Q: What is the starting design, and how does it sit?

A: It is an antibody Fv modelled against a DUF4267 domain-containing protein from Hypocreales. Structures are computed, and each change in binding reflects a prediction model's score for the interface, not a measurement.

Target: MAPPRNFDYAATAVVTLGMMPGLVGINSLLRPAHALSLLGFPSPPDAQARKLAHSLMQMAGARNLTMTLATLAVWFTADRRTLGYTMLAGAPLALIDGFISRGVVDGMEWGHWTFVPVSLGLGALLALR

Starting design: VH: QVQLVQSGAEVKKPGASVKVSCKASGYTFTALGMNWVRQAPGQGLEWIGWIDPLNGKTKYNEKFKGRVTMTRDTSISTAYMELSRLRSDDTAVYYCATEDEPYTSSGAYWGQGTLVTVSS VL: DIQMTQSPSSLSASVGDRVTITCKASQNVNDFLAWFQQKPGKAPKALIYSASKLLSGVPSRFSGSGSGTDFTLTISSLQPEDFATYYCQQDYSVPYTFGQGTKLEIK

Computed backbone of the complex, before any changes:
């Protein structure tokens, strides 16, 4: 099968990366303790604090899933420029998550911050061209 | 598919120490807390303590504080409980038990138990 | 420390009976209560968490109810494999404490 003449590698990359929040979101909904451990957050020994932390992680998971669904909706119904702006909007999220991570766990902020230039670069590529 | 496999039975003299191991499989070891519980022959269950395998933080039952140390080795998904200055009333089956998702059930899955006998 | 008191200490029943075991906490534990089944020579097996939620693979004849300080485990139609010792446990605050156990015997 021959590839399309005008395959949009940048749009494909953005949609592919946009699937990752959805996968993370599903894990956060089904396995909130596992999701928290991947982020490096310590498990509270207190049961009330643990229930709250898991519930908040599940709420964050639903939001991550929604981000993926919104990205897919833009991909199916809108143009390349709009998809680019959607990706640019992700940069503040990654930046803020990194600062929150720095305050809670050592060394985990760069796991978040590496997505800032990716969001800006791919987002600008699509939105400005 | 969660499985906790403990080390074998031990016989100790009073004043000695024992270290029981608990190897976990079938889940992400660092995601779920690990409890240690004991049961003296013919008696009920007694909680000893808890460890967070992610960072090694522990909480001990005050009855055992000063004599119990819980550690883990995340590279082999194994938790350890060491009890020192053993007495005859420490004779019991020692269990590891893990939590589950989404929030704690402090004994969702249990190891097979390790009999520790302390006799003079 | 939160004391957990089970009643009765032992119970004789026949296959098919409805069995009720109670557990009382010395202070409020909200719904942070679990039920375990233990057969001789075996590790405890978790049945119920969060007072009323069944663990996967636990038969639907087991049910739990209650909140705060008063909790109940019910077996709606007793089976031969249900003869065991049952424990409640609070996991609200450390130290996590168990009830003294209820031995369920065949009549």
């Amino acid at each position: 099968m021959a590839p399309p003449r005008n395959f949009d590698y940048a749009a494909t990359a953005v949609v592919t990366l946009g699937m990752m929040p959805g996968l993370v979101g599903i894990n956060s909904l089904l396995r909130p303790a596992h999701a928290l451990s991947l982020l490096g957050f310590p498990s509270p020994p207190d049961a009330q604090a643990r229930k709250l932390a898991h519930s908040l992680m599940q709420m964050a998971g639903a939001r991550n899933l929604t981000m993926t669904l919104a990205t897919l909706a833009v991909w199916f119904t809108a143009d390349r420029r709009t998809l680019g702006y959607t990706m640019l909007a992700g940069a503040p999220l990654a930046l803020i998550d990194g600062f929150i991570s720095r305050g809670v766990v050592d060394g985990m902020e760069w796991g978040h911050w590496t997505f800032v230039p990716v969001s800006l670069g791919l987002g600008a590529l699509l939105a400005l061209r | 598919q969660v499985q906790l496999v403990q080390s074998g039975a031990e016989v100790k003299k009073p004043g000695a120490s024992v270290k029981v191991s608990c190897k976990a499989s079938g889940y992400t070891f660092t995601a779920l807390g690990m409890n240690w519980v004991r049961q003296a022959p013919g008696q009920g269950l007694e909680w000893i303590g808890w460890i967070d395998p992610l960072n090694g933080k522990t909480k001990y039952n005050e009855k055992f504080k000063g004599r119990v140390t819980m550690t883990r080795d995340t590279s082999i998904s194994t938790a350890y409980m060491e009890l020192s200055r053993l007495r005859s009333d420490d004779t019991a089956v020692y269990y590891c038990a893990t939590e589950d998702e989404p929030y704690t059930s402090s004994g969702a899955y249990w190891g097979q138990g390790t009999l520790v006998t302390v006799s003079s | 420390d939160i004391q957990m008191t089970q009643s009765p200490s032992s119970l004789s029943a026949s296959v098919g009976d409805r069995v009720t075991i109670t557990c009382k906490a010395s202070q409020n534990v909200n719904d942070f209560l679990a039920w375990f089944q233990q057969k001789p020579g075996k590790a405890p097996k978790a049945l119920i968490y969060s007072a009323s939620k069944l663990l996967s693979g636990v038969p639907s004849r087991f049910s739990g109810s209650g909140s705060g300080t008063d909790f109940t485990l019910t077996i709606s139609s007793l089976q031969p494999e249900d003869f065991a010792t049952y424990y409640c446990q609070q996991d609200y605050s450390v130290p996590y404490t168990f009830g003294q156990g209820t031995k369920l015997e065949i009549k």

Numbering runs sequentially along each chain. Heavy CDR-H2 lies along the target's Gly40–Pro45 loop, CDR-H3 reaches the helical residues Ala33, His34, Arg50 and His54, and the light chain covers target Ala47, Gln48 and Lys51.

Q: What do heavy p.Asn55Tyr, p.Tyr103Trp and p.Thr104Gln do together? Asn55 grazes target Pro42, Tyr103 rests on target Lys51 and His54, and Thr104 has no steady contact.

A: The modelled interaction gets stronger, and this mutant becomes the parent. Tyr55 covers target Gly40 and Pro42 and hydrogen-bonds to the Gly40 backbone. Trp103 keeps the old contacts and adds a backbone hydrogen bond to target His54, while Gln104 brushes target Arg50. Better loop coverage may help, but no replacement is isolated.

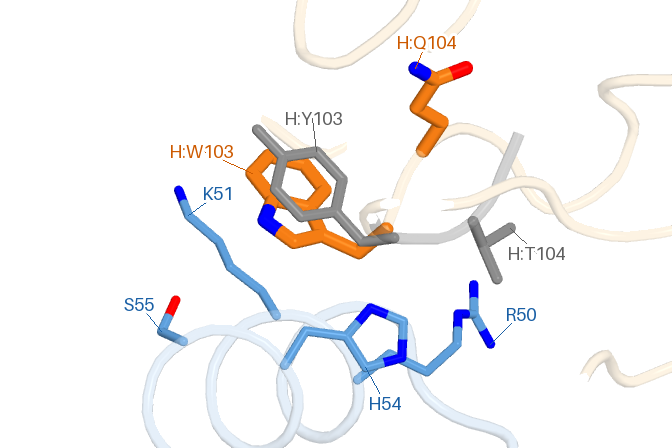
Heavy p.Tyr103Trp and p.Thr104Gln near target Arg50, Lys51 and His54, with old side chains gray, new ones orange and target residues blue. Throughout, dashed lines are the polar contacts of just the one model drawn; the text goes by what most predictions agree on, which may be fewer bonds.

Q: Light Tyr92 lies against target Gln48, with a backbone hydrogen bond. What about p.Tyr92Asn?

A: The score is about level, so the parent stays. Asn92 only skims target Asp46, suggesting the Gln48 contact is dispensable.

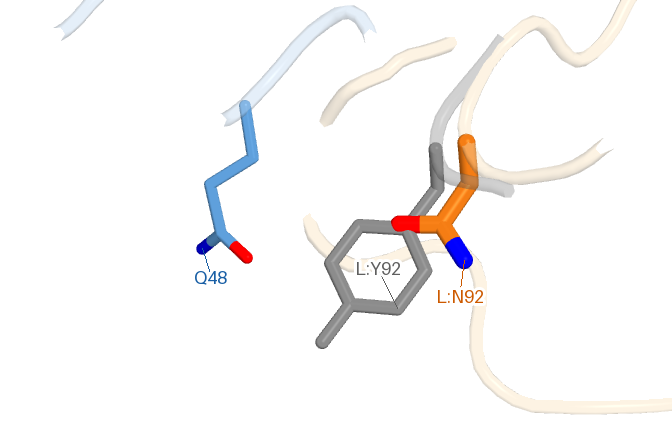
Light p.Tyr92Asn beside target Gln48.

Q: Heavy Tyr55 and light Tyr96 hydrogen-bond to the target backbone at Gly40 and Pro45, respectively. How do heavy p.Tyr55Met and light p.Tyr96Asn fare?

A: The pair is computed to be very unfavorable. No reliable pose emerges, so new contacts are unknown. Removing two rings from one target loop may be responsible.

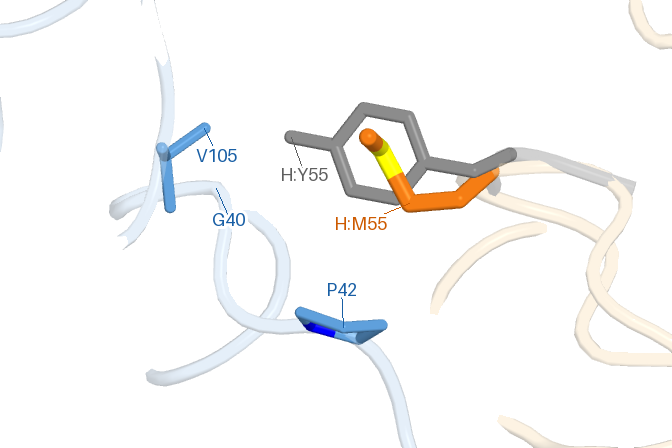
Heavy p.Tyr55Met with target Gly40, Pro42 and Val105.

Q: And light p.Asp31Ser, where the aspartate just reaches target Lys51?

A: It is inferior by the score. Ser31 has no lasting contact, and the binder shifts. Negative charge near the lysine may help position it.

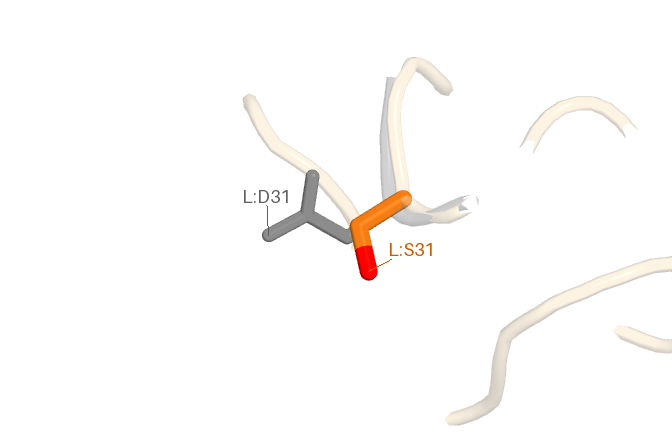
Light p.Asp31Ser, with the old binder overlaid on the new pose and no target residue close enough to draw.

Q: Neither light Leu55 nor Val94 steadily touches the target. What follows from p.Leu55Ala and p.Val94Ala?

A: Together they are computed to be favorable, giving a new parent. Neither alanine makes steady contact, so the contacts leave the gain unexplained.

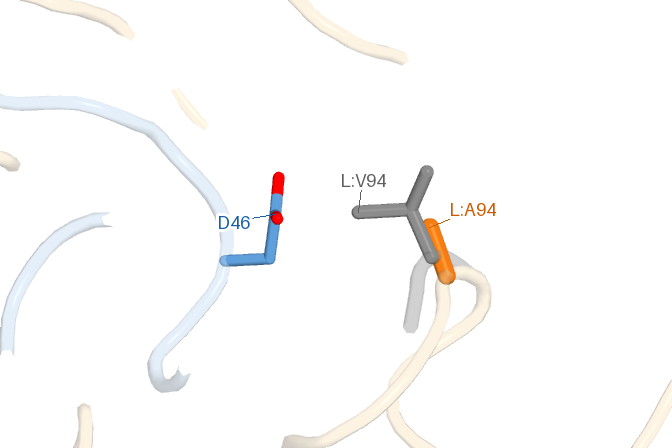
Light p.Val94Ala near target Asp46.

Q: Heavy Asp52 sits against target Pro42. What does p.Asp52Glu do?

A: The modelled interaction strengthens, and the replacement is carried forward. Glu52 touches the same proline. Its extra methylene might fit better, though no added contact shows this.

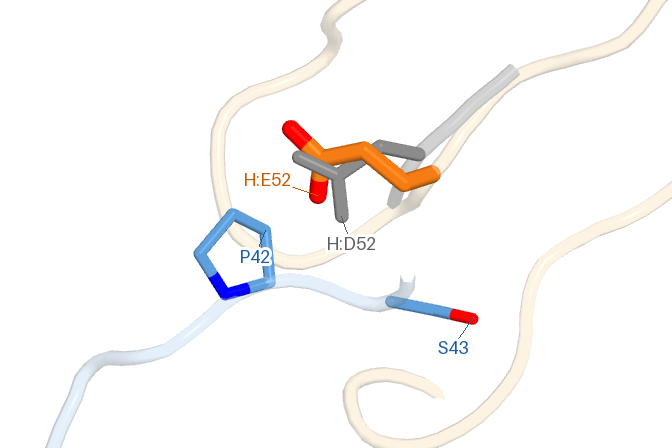
Heavy p.Asp52Glu beside target Pro42 and Ser43.

Q: Heavy Trp103 rests on target Arg50, Lys51 and His54. What happens with p.Trp103Tyr?

A: The modelled interaction is essentially unchanged, and the parent keeps tryptophan. Tyrosine makes the same contacts, including the backbone hydrogen bond to target His54, so either ring seems to suit these side chains.

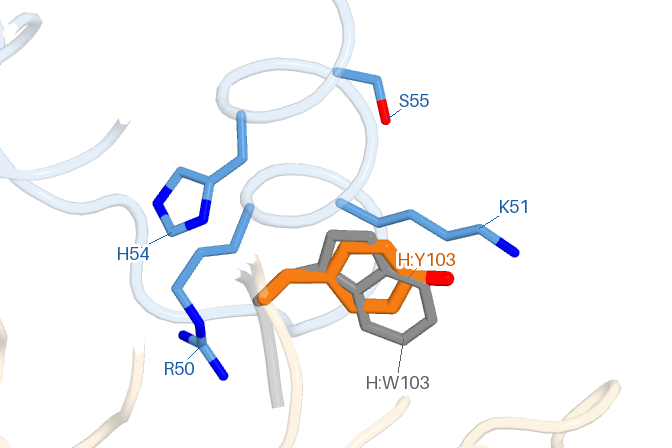
Heavy p.Trp103Tyr with target Arg50, Lys51 and His54.

Q: What about heavy p.Thr30Val, p.Glu52His and p.Asp100Glu? Glu52 contacts target Pro42, while Thr30 and Asp100 graze target Ser37 and His54, respectively.

A: This mutant is far inferior by the score. His52 still meets the proline, but Val30 and Glu100 lack steady contacts and the pose moves. No single replacement can be blamed.

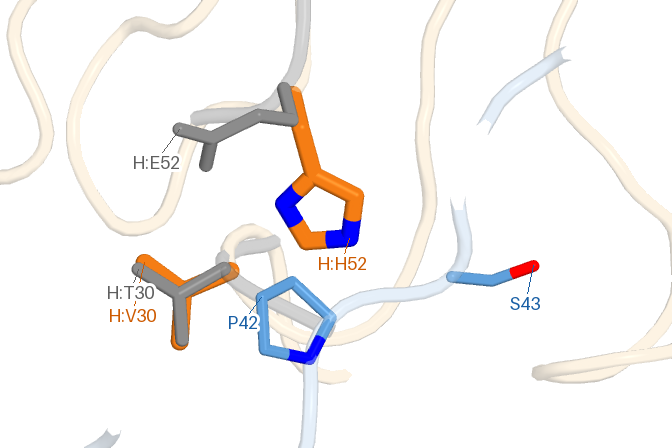
Heavy p.Glu52His and p.Thr30Val near target Pro42 and Ser43, with the old binder overlaid on the new pose.

Q: Heavy Ala31 touches target Ala33, and heavy Gly33 skims target Ser43. How do p.Ala31Asn and p.Gly33Ser compare?

A: The modelled interaction gets much weaker. In a shifted pose, Asn31 brushes target Ser43 and Ser33 meets target Pro45, while heavy Trp50 loses target Ser43 and Pro44. There may be little room for larger residues.

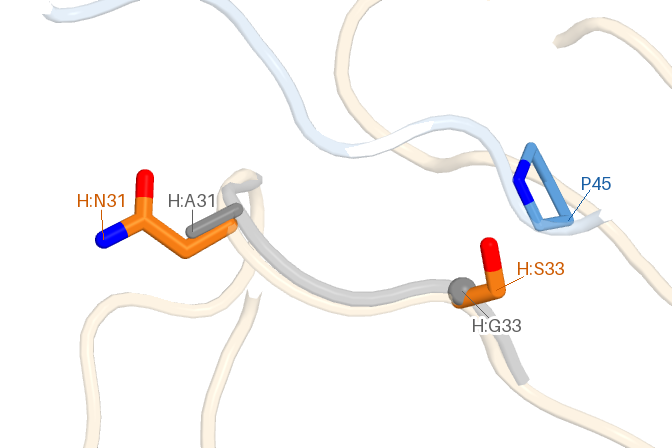
Heavy p.Ala31Asn and p.Gly33Ser near target Pro45, with the old binder overlaid on the new pose.

Q: Light Tyr96 hydrogen-bonds to the target's Pro45 backbone and to Asp46, which it also leans on. What does p.Tyr96Asp give?

A: It is computed to be strongly unfavorable. Asp96 makes no steady contact. It is probably too short, and its charge may repel target Asp46.

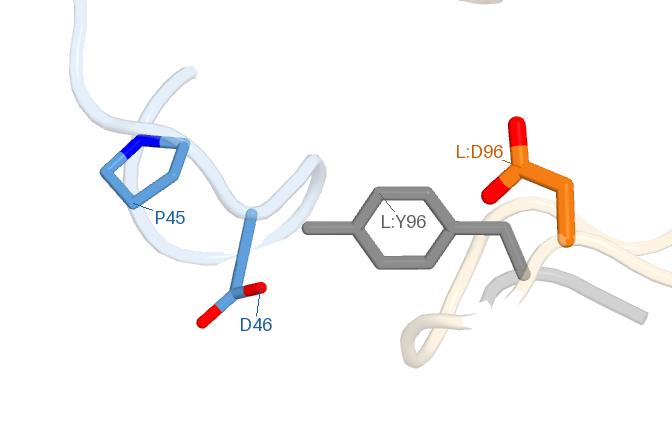
Light p.Tyr96Asp with target Pro45 and Asp46.

Q: Heavy Asp100 grazes target His54, and light Asn30 grazes target Gln48. What about heavy p.Asp100Thr with light p.Asn30Ser?

A: By the score, the mutant is inferior. Neither new residue holds a contact, and heavy Glu99 loses its hydrogen bond to target Ser43. The effect may be indirect, through loop shape.

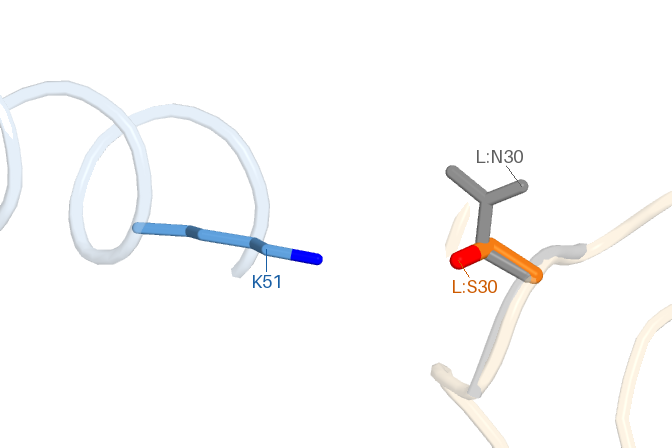
Light p.Asn30Ser near target Lys51, with the old binder overlaid on the new pose.

Q: How does heavy p.Glu101Thr fare with light p.Asn30Leu and p.Phe32Leu? Glu101 touches target Arg31 and Ala33 and hydrogen-bonds to the target's Ala33 and His34 backbone. Asn30 skims target Gln48, and Phe32 covers target Ala47, Gln48 and Lys51.

A: The modelled interaction weakens. Thr101 loses its contacts, Leu30 still skims target Gln48, and Leu32 misses target Lys51. Glutamate plausibly suits the exposed backbone NH groups at a helix's start, but the losses cannot be separated.

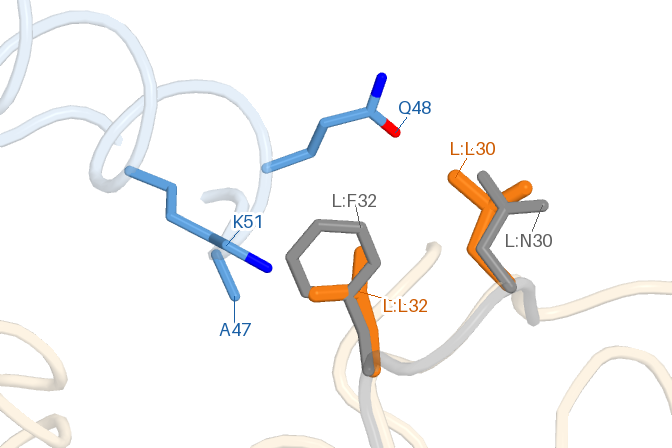
Light p.Phe32Leu and p.Asn30Leu with target Ala47, Gln48 and Lys51.

Q: Heavy Glu99 forms a salt bridge with target Arg50 and a hydrogen bond to target Ser43. What does p.Glu99Lys do?

A: The replacement is computed to be highly unfavorable. Lys99 only brushes the arginine, and the binder shifts, likely because attraction has become repulsion.

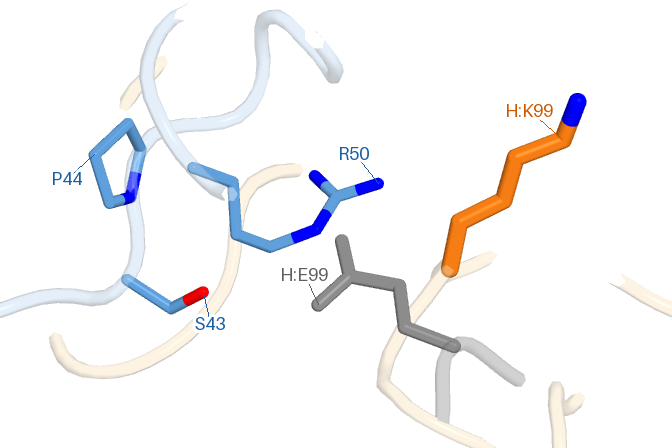
Heavy p.Glu99Lys with target Ser43, Pro44 and Arg50.

Q: What about heavy p.Leu32Phe and p.Trp50Ser with light p.Phe32Leu? Heavy Leu32 grazes target Ala33 and Ser43, Trp50 spans target Ser43 to Pro45, and light Phe32 covers target Ala47, Gln48 and Lys51.

A: The mutant scores as far inferior. Heavy Phe32 meets target Ala33, but Ser50 has no steady contact and light Leu32 again misses target Lys51. Losing a broad ring against the prolines may contribute.

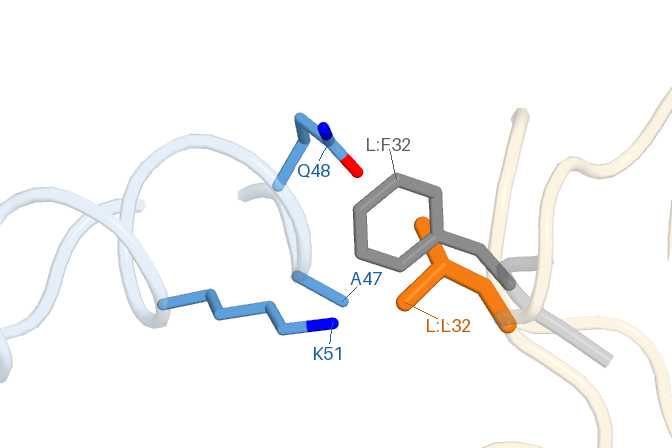
Light p.Phe32Leu beside target Ala47, Gln48 and Lys51.

Q: Heavy Tyr55 covers target Gly40 and Pro42 and hydrogen-bonds to the Gly40 backbone. How does p.Tyr55Ile compare?

A: The modelled interaction is weaker. Isoleucine retains only the proline contact, suggesting that tyrosine's reach and hydroxyl matter.

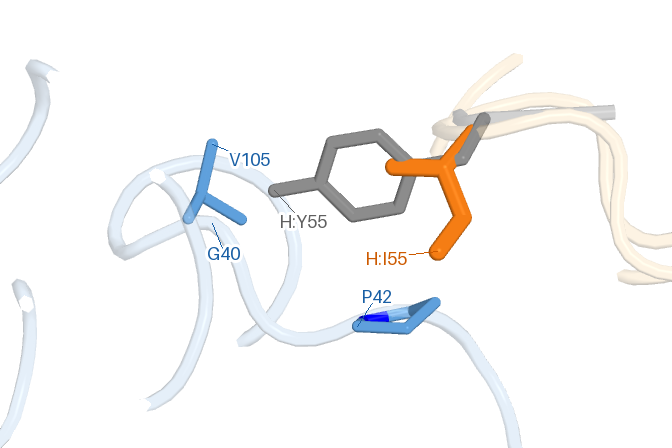
Heavy p.Tyr55Ile with target Gly40, Pro42 and Val105.

Q: And heavy p.Glu99Ile and p.Ser105Phe with light p.Phe32Val? Glu99 engages target Arg50 and Ser43, Ser105 grazes that arginine, and Phe32 covers target Ala47, Gln48 and Lys51.

A: The combination is computed to be very unfavorable. The pose shifts, with Ile99 on target Pro45, Phe105 lacking steady contact and Val32 just reaching target Ala47. The missing salt bridge is one plausible cause.

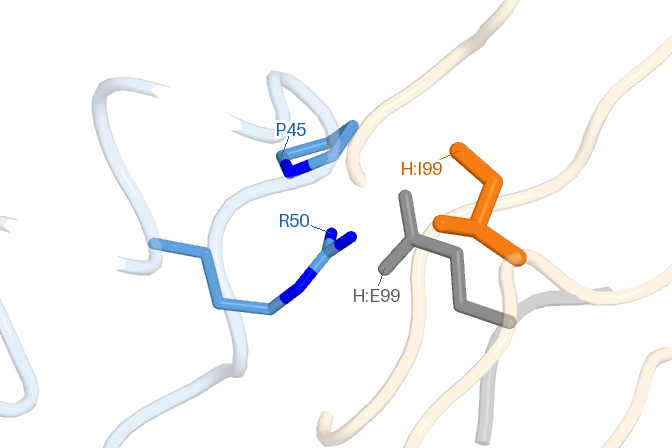
Heavy p.Glu99Ile near target Pro45 and Arg50, with the old binder overlaid on the new pose.

Q: Which design comes out best?

A: The one carrying heavy p.Asp52Glu, p.Asn55Tyr, p.Tyr103Trp and p.Thr104Gln with light p.Leu55Ala and p.Val94Ala. It is far superior to the start by the score, and its predicted interface is moderately confident.

Final design: VH: QVQLVQSGAEVKKPGASVKVSCKASGYTFTALGMNWVRQAPGQGLEWIGWIEPLYGKTKYNEKFKGRVTMTRDTSISTAYMELSRLRSDDTAVYYCATEDEPWQSSGAYWGQGTLVTVSS VL: DIQMTQSPSSLSASVGDRVTITCKASQNVNDFLAWFQQKPGKAPKALIYSASKLASGVPSRFSGSGSGTDFTLTISSLQPEDFATYYCQQDYSAPYTFGQGTKLEIK

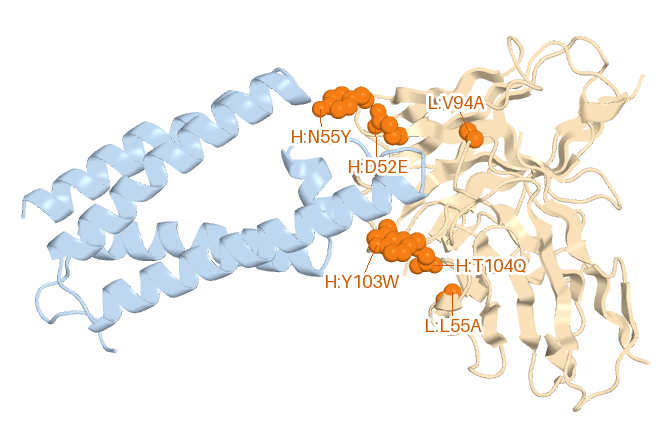
The final complex, with the target pale blue, the binder pale orange and side chains that differ from the start as orange spheres.

Q: What does this target want from a binder?

A: The predictions favor an acid at heavy 99 facing target Arg50, and tyrosines at heavy 55 and light 96 hydrogen-bonding to the target's Gly40–Asp46 loop. They prefer glutamate over aspartate at heavy 52 and aspartate over serine at light 31, and accept either tryptophan or tyrosine at heavy 103.

Combined replacements suggest, less firmly, keeping heavy Trp50 on the target's prolines, heavy Glu101 at the helix start, light Phe32 against target Lys51, and small residues at heavy 31 and 33. The predictions disfavor positive charge facing target Arg50, a short acid beside target Asp46, and trimming the rings that grip the loop.